The target was a WYL domain-containing protein from Halobacillus.

Target sequence: MIKLLNRASKTKRSLGMMYIDENGNVTQRKIRVVEVRVNHVLAYCYNRKQVRSFKKDGVLSVYPYKERTGVAVNG

Starting minibinder: SMSEEELYERARELLRSRSPEAVREFAREMGIDPEQFLRAVRIVPEQIDDEEEAVRTLLRVFRKLARRRN

Predicted starting complex, target first:
């Protein structure tokens, strides 16, 4: 997981991510990693159309993003 | 306590059936949030075509949800 995040940061590749927030809600996000920090991942979140900080502890899974199920990308 | 092999096969069965009732029952049995696990069971096959990779991914989600119990 961390290796994929670091590689995606360097190659600027989009990822799919399953994330659990502080309220216990599981969501799927399309992200582009900006920076991998010690305890957080700074990433542009296509779903929210903004850069967000995600706690690494909340990252359930990351995978190459499959565009066929993806939705809006900022135009 | 379920063995790794049993857990793996059970996750495969859940992905194949996608029965919400079976998924919720499994989640309750394992002490994790049924609705959040069901969301994962629905998301994984949409993004991951290879069955073995999908099973491994679901198990990673399961283990992380299990660590967050209570």
């Amino acid at each position: 997981m961390i290796k994929l995040l670091n590689r995606a940061s360097k190659t600027k590749r989009s990822l799919g991510m399953m994330y659990i927030d502080e309220n216990g809600n599981v969501t799927q996000r399309k992200i582009r990693v900006v920076e991998v920090r010690v305890n957080h991942v700074l990433a542009y979140c296509y779903n929210r159309k903004q850069v967000r900080s995600f706690k690494k502890d909340g990252v359930l899974s990351v995978y190459p993003y499959k565009e066929r199920t993806g939705v809006a990308v900022n135009g | 306590s379920m063995s790794e092999e049993e857990l793996y096969e059970r996750a495969r069965e859940l992905l194949r059936s996608r029965s919400p009732e079976a998924v919720r029952e499994f989640a309750r049995e394992m002490g994790i949030d049924p609705e959040q696990f069901l969301r994962a069971v629905r998301i994984v096959p949409e993004q991951i075509d290879d069955e073995e990779e999908a099973v491994r991914t679901l198990l990673r989600v399961f283990r992380k949800l299990a660590r967050r119990r209570n």

All structures and binding outcomes described here were computed, not measured.

The first step was Q36->H, in binder helix 3. The glutamine lay against target G24, N25 and V26 and hydrogen-bonded to the V26 backbone. The variant ranked worse, so the starting design remained the incumbent. Histidine formed hydrogen bonds with target N25 and the G24 backbone but lost V26, perhaps because a ring cannot follow the surface as a flexible glutamine can.

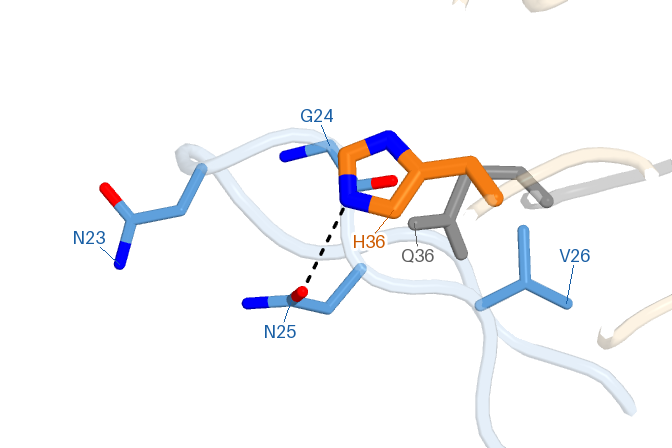
Q36->H near target N23, G24, N25 and V26, with the old side chain gray, the new one orange and target residues blue. These views use one predicted model apiece and draw its polar contacts as dashes; the text follows the consensus of the predictions, so the two can differ.

Next came Q47->E + V61->A. In binder helix 3, Q47 rested on target Q28 and Y63 and hydrogen-bonded to the K66 backbone; in helix 4, V61 touched target M18 and L60. The modelled interaction got stronger, and this design became the incumbent. E47 lay against target M18 and Q28, A61 kept L60, and binder A40 and T57 gained contacts. A negative charge may suit the nearby target K66 and R68, or the smaller alanine may let the helices settle closer, but neither change was tested alone.

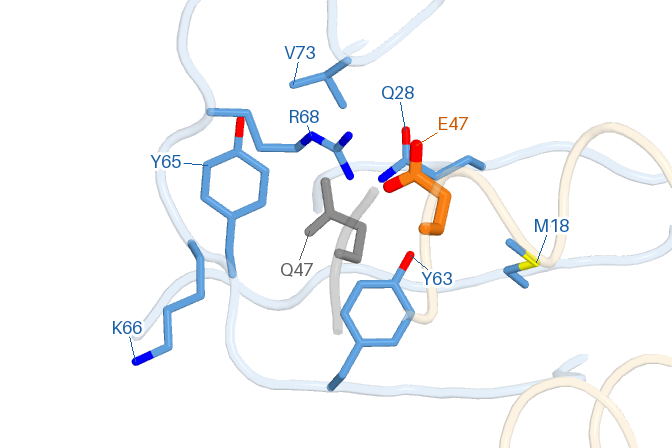
Q47->E among target M18, Q28, Y63, Y65, K66 and R68.

A40->G removed the methyl group with which this helix 3 residue touched target V26. The design ranked far lower and was dropped. It could not be placed on the target with confidence, so any explanation is tentative, but glycine both gives up a hydrophobic contact and tends to destabilize a helix.

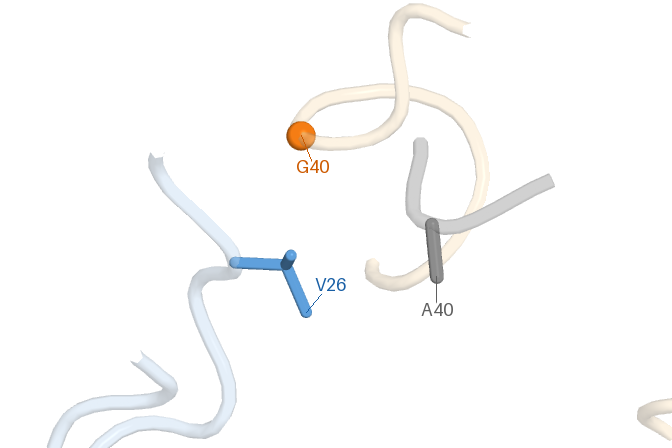
A40->G beside target V26, with the variant laid onto the earlier design's pose.

Q36->Y replaced a glutamine that, in the incumbent, touched target G24 and hydrogen-bonded to the N23 backbone. The modelled interaction got much weaker, and the glutamine stayed. Tyrosine kept the hydrogen bond and spread over target N23, G24 and N25, while binder K64 lost target D57. The extra contact did not help, possibly because this small, polar turn accommodates a bulky ring poorly.

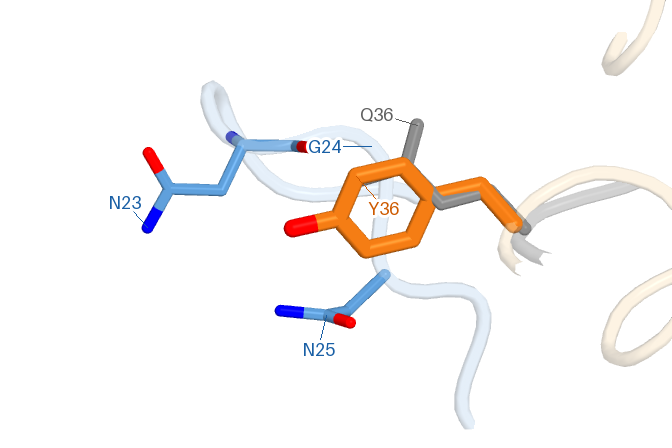
Q36->Y next to target N23, G24 and N25.

In binder helix 4, L65->V shortened a side chain that sat against target I20 and G24. This variant ranked far worse and was set aside. Valine only grazed those residues, and binder V44 lost target M18. Leucine's reach probably mattered on this hydrophobic patch, and valine, which branches close to the backbone, is also less suited to a helix.

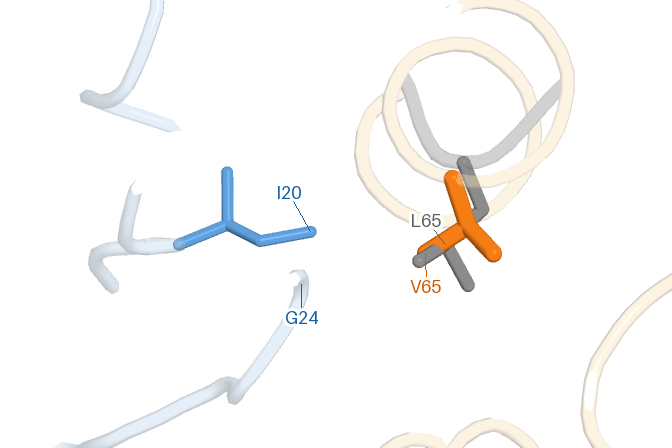
L65->V facing target I20 and G24.

R39->Q altered a helix 3 arginine that only brushed target V26. The ranking hardly moved, so the incumbent stood. Glutamine leaned on V26 and hydrogen-bonded to its backbone, a reminder that a new hydrogen bond may do little more than replace one made with water.

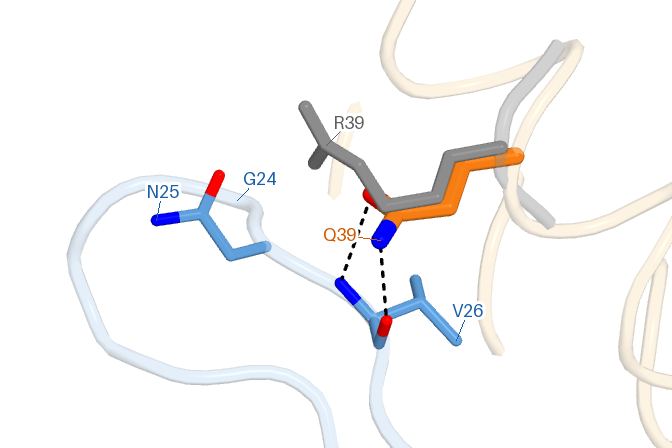
R39->Q alongside target G24, N25 and V26.

V41->A, also in helix 3, trimmed a residue with no lasting contact with the target. The design ranked higher and took over as the incumbent. Alanine made no lasting contact either, but binder I43 gained target Q28, and the backbone of binder E46 hydrogen-bonded to target K66. The benefit was presumably indirect: alanine favors helices and may have helped this one present its binding face.

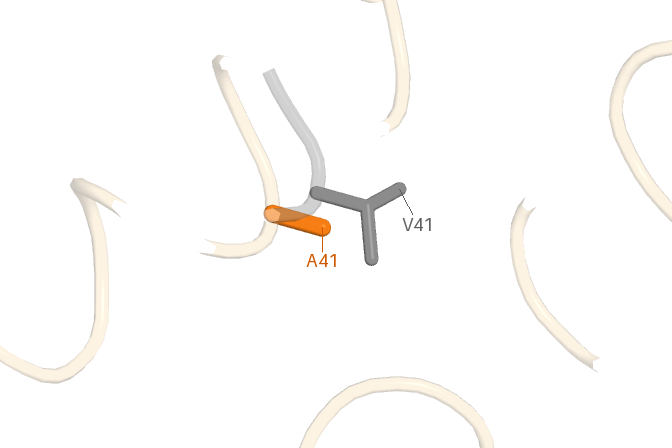
V41->A, with no target residue close enough to be drawn.

The following step, R60->Q, was in helix 4, where the arginine lay on target L60 and hydrogen-bonded to its backbone. The modelled interaction got stronger, and the change was carried forward. Glutamine rested on target S61 instead. Binder T57 loosened its contacts, while Q36 gained target I20 and V26 and a hydrogen bond to the G24 backbone. A shorter, neutral side chain may have let the binder seat itself better on this positively charged target.

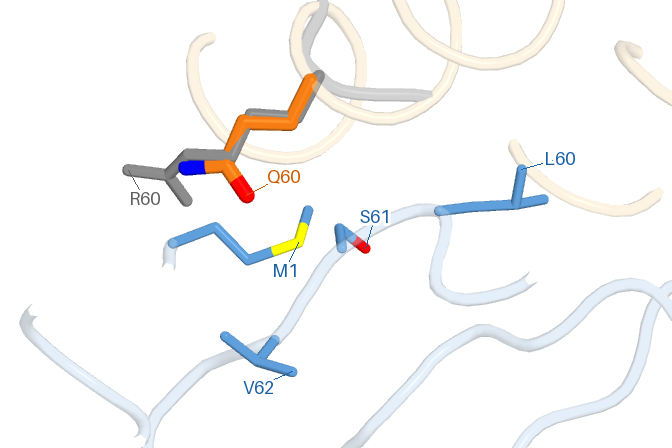
R60->Q near target M1, L60, S61 and V62, with the old binder laid onto the new pose.

R10->K + E46->R paired a helix 1 position that had no steady target contact with a helix 3 glutamate whose backbone hydrogen-bonded to target R68. The pair ranked about level with the incumbent and was not adopted. K10 stayed out of the interface, and R46 kept the hydrogen bond. A bond made by the backbone can survive a charge reversal, which may explain the tolerance.

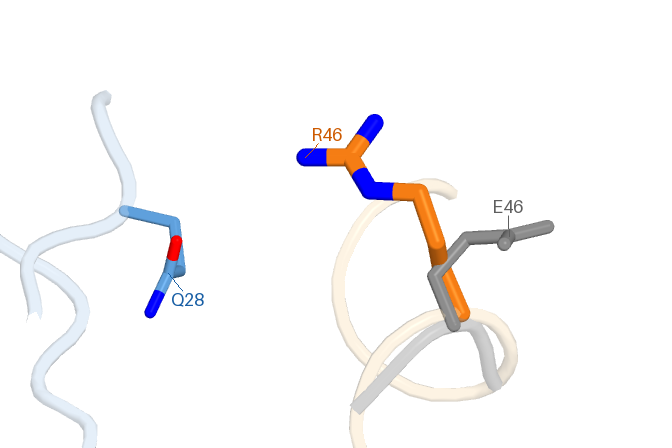
E46->R in the vicinity of target Q28.

T57->A changed a helix 4 threonine that was only in light contact with target M18, S61 and Y63. The modelled interaction was essentially unchanged, and threonine was retained. The A57 backbone hydrogen-bonded to target S61, and binder Q60 gained hydrogen bonds to target S61 and the V62 backbone. The threonine side chain apparently contributed little that such rearrangements could not replace.

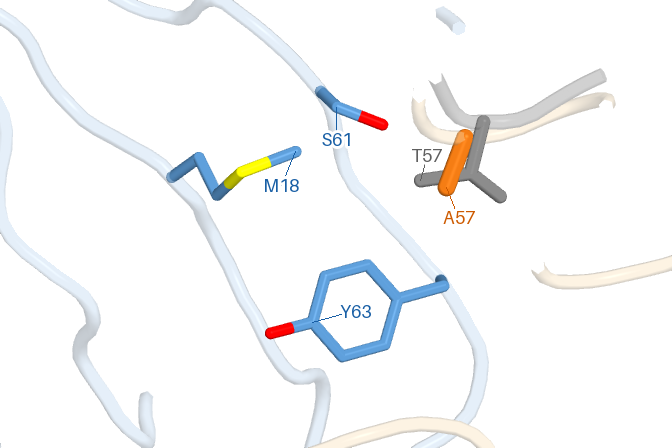
T57->A beside target M18, S61 and Y63.

Then came E46->R + D49->P. Binder E46 made its backbone hydrogen bond to target R68, and D49, in the loop between helices 3 and 4, lay against target K66 in a salt bridge. The variant ranked much lower and was discarded. Neither new residue held a steady contact, although binder E47 gained a hydrogen bond to target Y63. Since E46->R had been tolerated in another pairing, suspicion fell on proline, which removes the charge and constrains the loop, but it was not isolated.

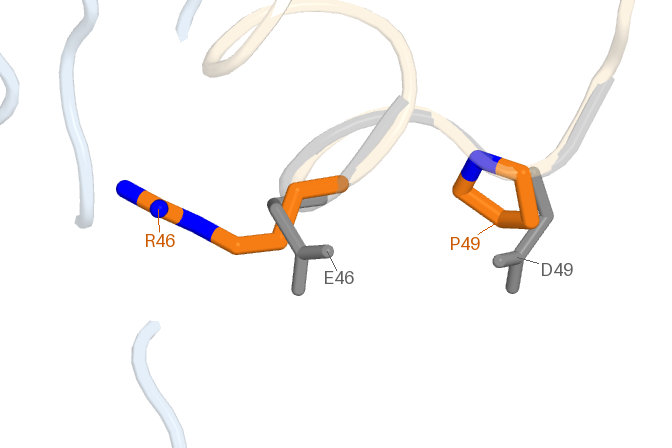
D49->P and E46->R, with the old binder laid onto the new pose and no target residue close enough to be drawn.

E46->R + E51->P combined the same change, at the residue whose backbone bonded to target R68, with one at a helix 4 glutamate that had no steady target contact. The modelled interaction got far weaker, leaving the incumbent in place. The binder shifted: R46 merely skimmed target R68 and V73, and binder Q36 lost target I20 and V26. P51 made no steady contact, but may have altered the start of its helix, alone or together with R46.

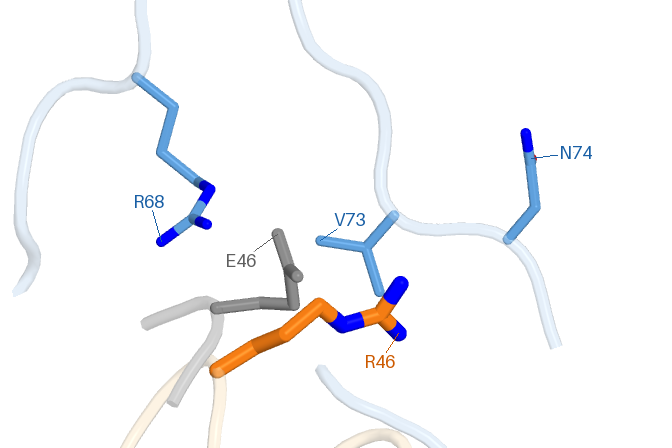
E46->R near target R68, V73 and N74.

Q36->H + D49->P changed both ends of the interface. Binder Q36 touched target I20 and V26 and hydrogen-bonded to the G24 backbone, while D49 paired with target K66. The combination ranked far worse and was not kept. In a shifted pose, histidine touched target G24 and hydrogen-bonded to N25 but lacked I20 and V26, and proline had no hold on K66. Either loss could have contributed.

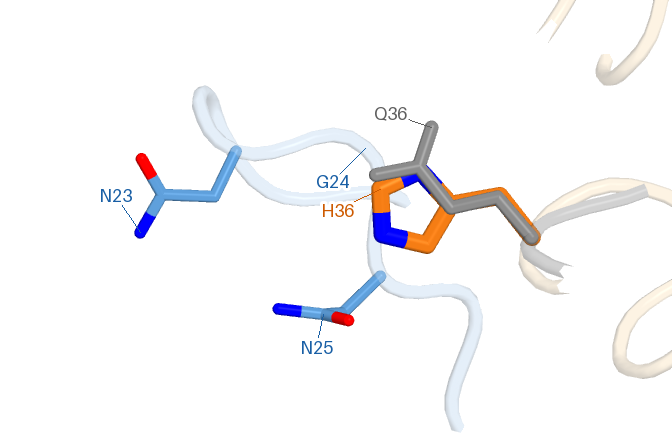
Q36->H by target N23, G24 and N25, with the old binder laid onto the new pose.

Q36->H was then tried alone, replacing the glutamine that spanned target I20, G24 and V26. It ranked far below the incumbent, which stayed. Histidine touched only G24, and binder R39, A40 and I48 lost target V26, M18 and Y63, respectively, despite some gains along helix 4. This change was therefore enough by itself to cause a large drop, probably because the ring could not reproduce glutamine's fit.

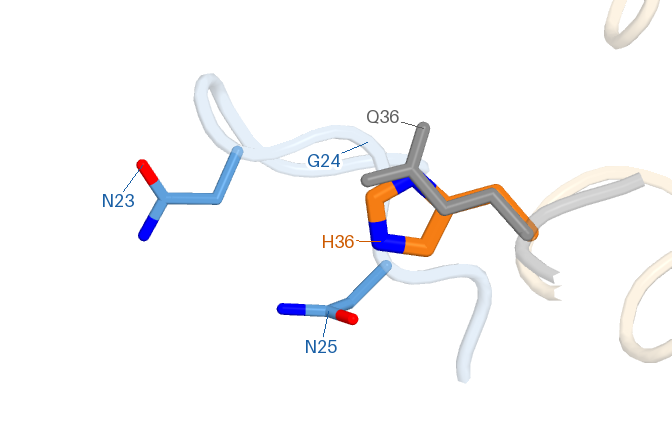
Q36->H on its own near target N23, G24 and N25, with the old binder laid onto the new pose.

R68->L replaced the binder's helix 4 arginine that rested on target I20. The design ranked about the same and was not taken forward. Leucine touched target D57 instead, and the backbone hydrogen bond between binder A61 and target L60 disappeared. A positive charge did not appear essential at this position.

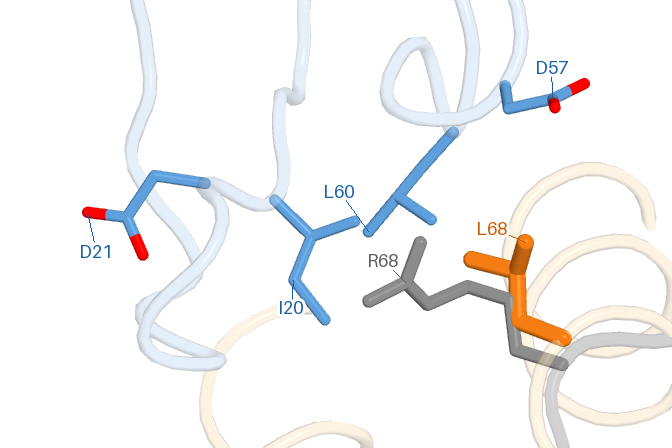
R68->L among target I20, D21, D57 and L60.

Q36->F + D49->Q again altered the binder residue spanning target I20, G24 and V26 and the one salt-bridged to target K66. The modelled interaction got much weaker, and both changes were dropped. No reliable placement emerged, so there were no new contacts to interpret. Phenylalanine's side chain cannot make glutamine's hydrogen bond, and glutamine lacks aspartate's charge, but their effects could not be separated.

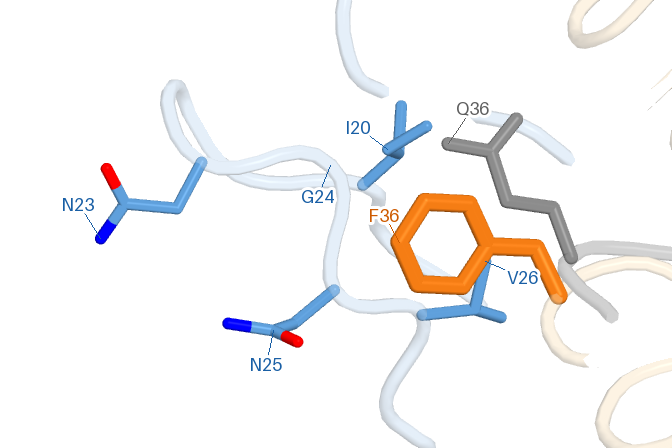
Q36->F near target I20, N23, G24, N25 and V26.

In R39->Y + T57->S, the binder's arginine lay on target V26 and hydrogen-bonded to its backbone, while the threonine lightly touched target M18, S61 and Y63. The pair ranked far lower, and the incumbent held. Tyrosine covered target V26 and T27 without the hydrogen bond, serine hydrogen-bonded to target S61, and binder V44 lost target M18. The tolerated glutamine at 39 had made that backbone bond and position 57 had accepted alanine, so tyrosine was the likelier cause, though an unproven one.

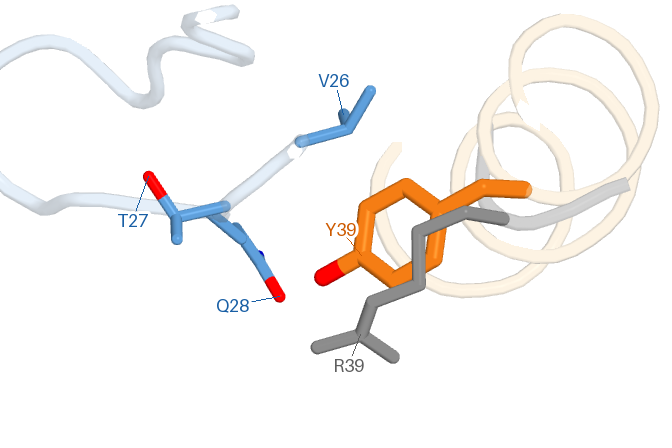
R39->Y against target V26, T27 and Q28.

D50->G changed a binder loop residue with no steady target contact. The variant ranked much worse and was left behind. Glycine made no steady contact either, but the pose moved: binder Q36 lost target I20 and V26, and binder R39 lost its hydrogen bond to the V26 backbone. Local contacts did not explain this. Aspartate may have stabilized the start of helix 4, whereas glycine would loosen the loop.

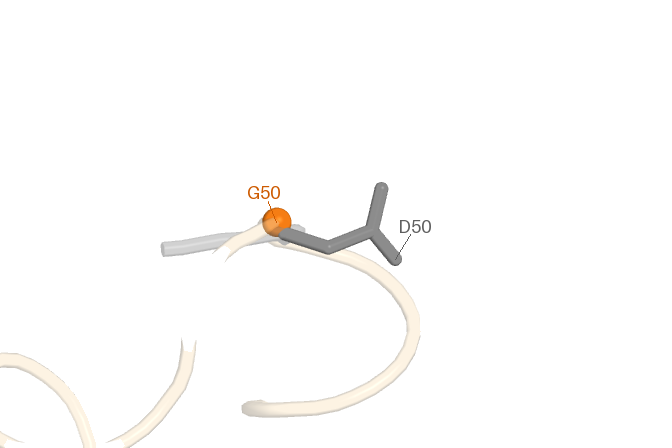
D50->G, with the old binder laid onto the new pose and no target residue close enough to be drawn.

The best design overall carried V41->A + Q47->E + R60->Q + V61->A. It ranked far better than the start, and its interface was predicted with confidence.

Final sequence: SMSEEELYERARELLRSRSPEAVREFAREMGIDPEQFLRAARIVPEEIDDEEEAVRTLLQAFRKLARRRN

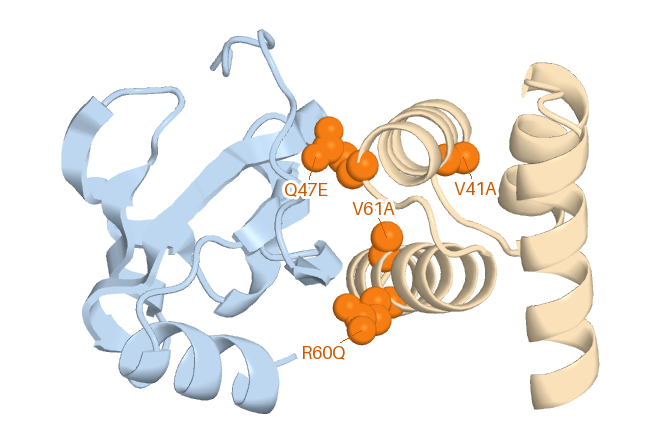
The final complex, with the target pale blue, the binder pale orange and side chains that differ from the start as orange spheres.

The predictions favored a binder that laid helices 3 and 4 across the target's strands, with aliphatic side chains at the center. Binder A40, I43 and V44 met target M18, I48 met target Y63, and L65 met target L60. Alanine did much better than glycine at 40, as did leucine compared with valine at 65. The backbone of binder A61 hydrogen-bonded to that of target L60, and binder K64 reached the backbones of target K56 and V59.

At one edge, the predictions favored flexible polar side chains able to reach the target's backbone: glutamine at binder position 36, and arginine or glutamine at 39. At the other, they favored designs with acidic E47 and D49 opposite target R68 and K66, although neither charge was tested alone. Alanine at binder 41 and glutamine at 60 each improved the ranking, while positions 46, 57 and 68 tolerated some substitution. The features to avoid, by these predictions, were rings at 36, glycine at 40 or 50 and, less certainly because they came only in combinations, tyrosine at 39 and proline at 49 or 51.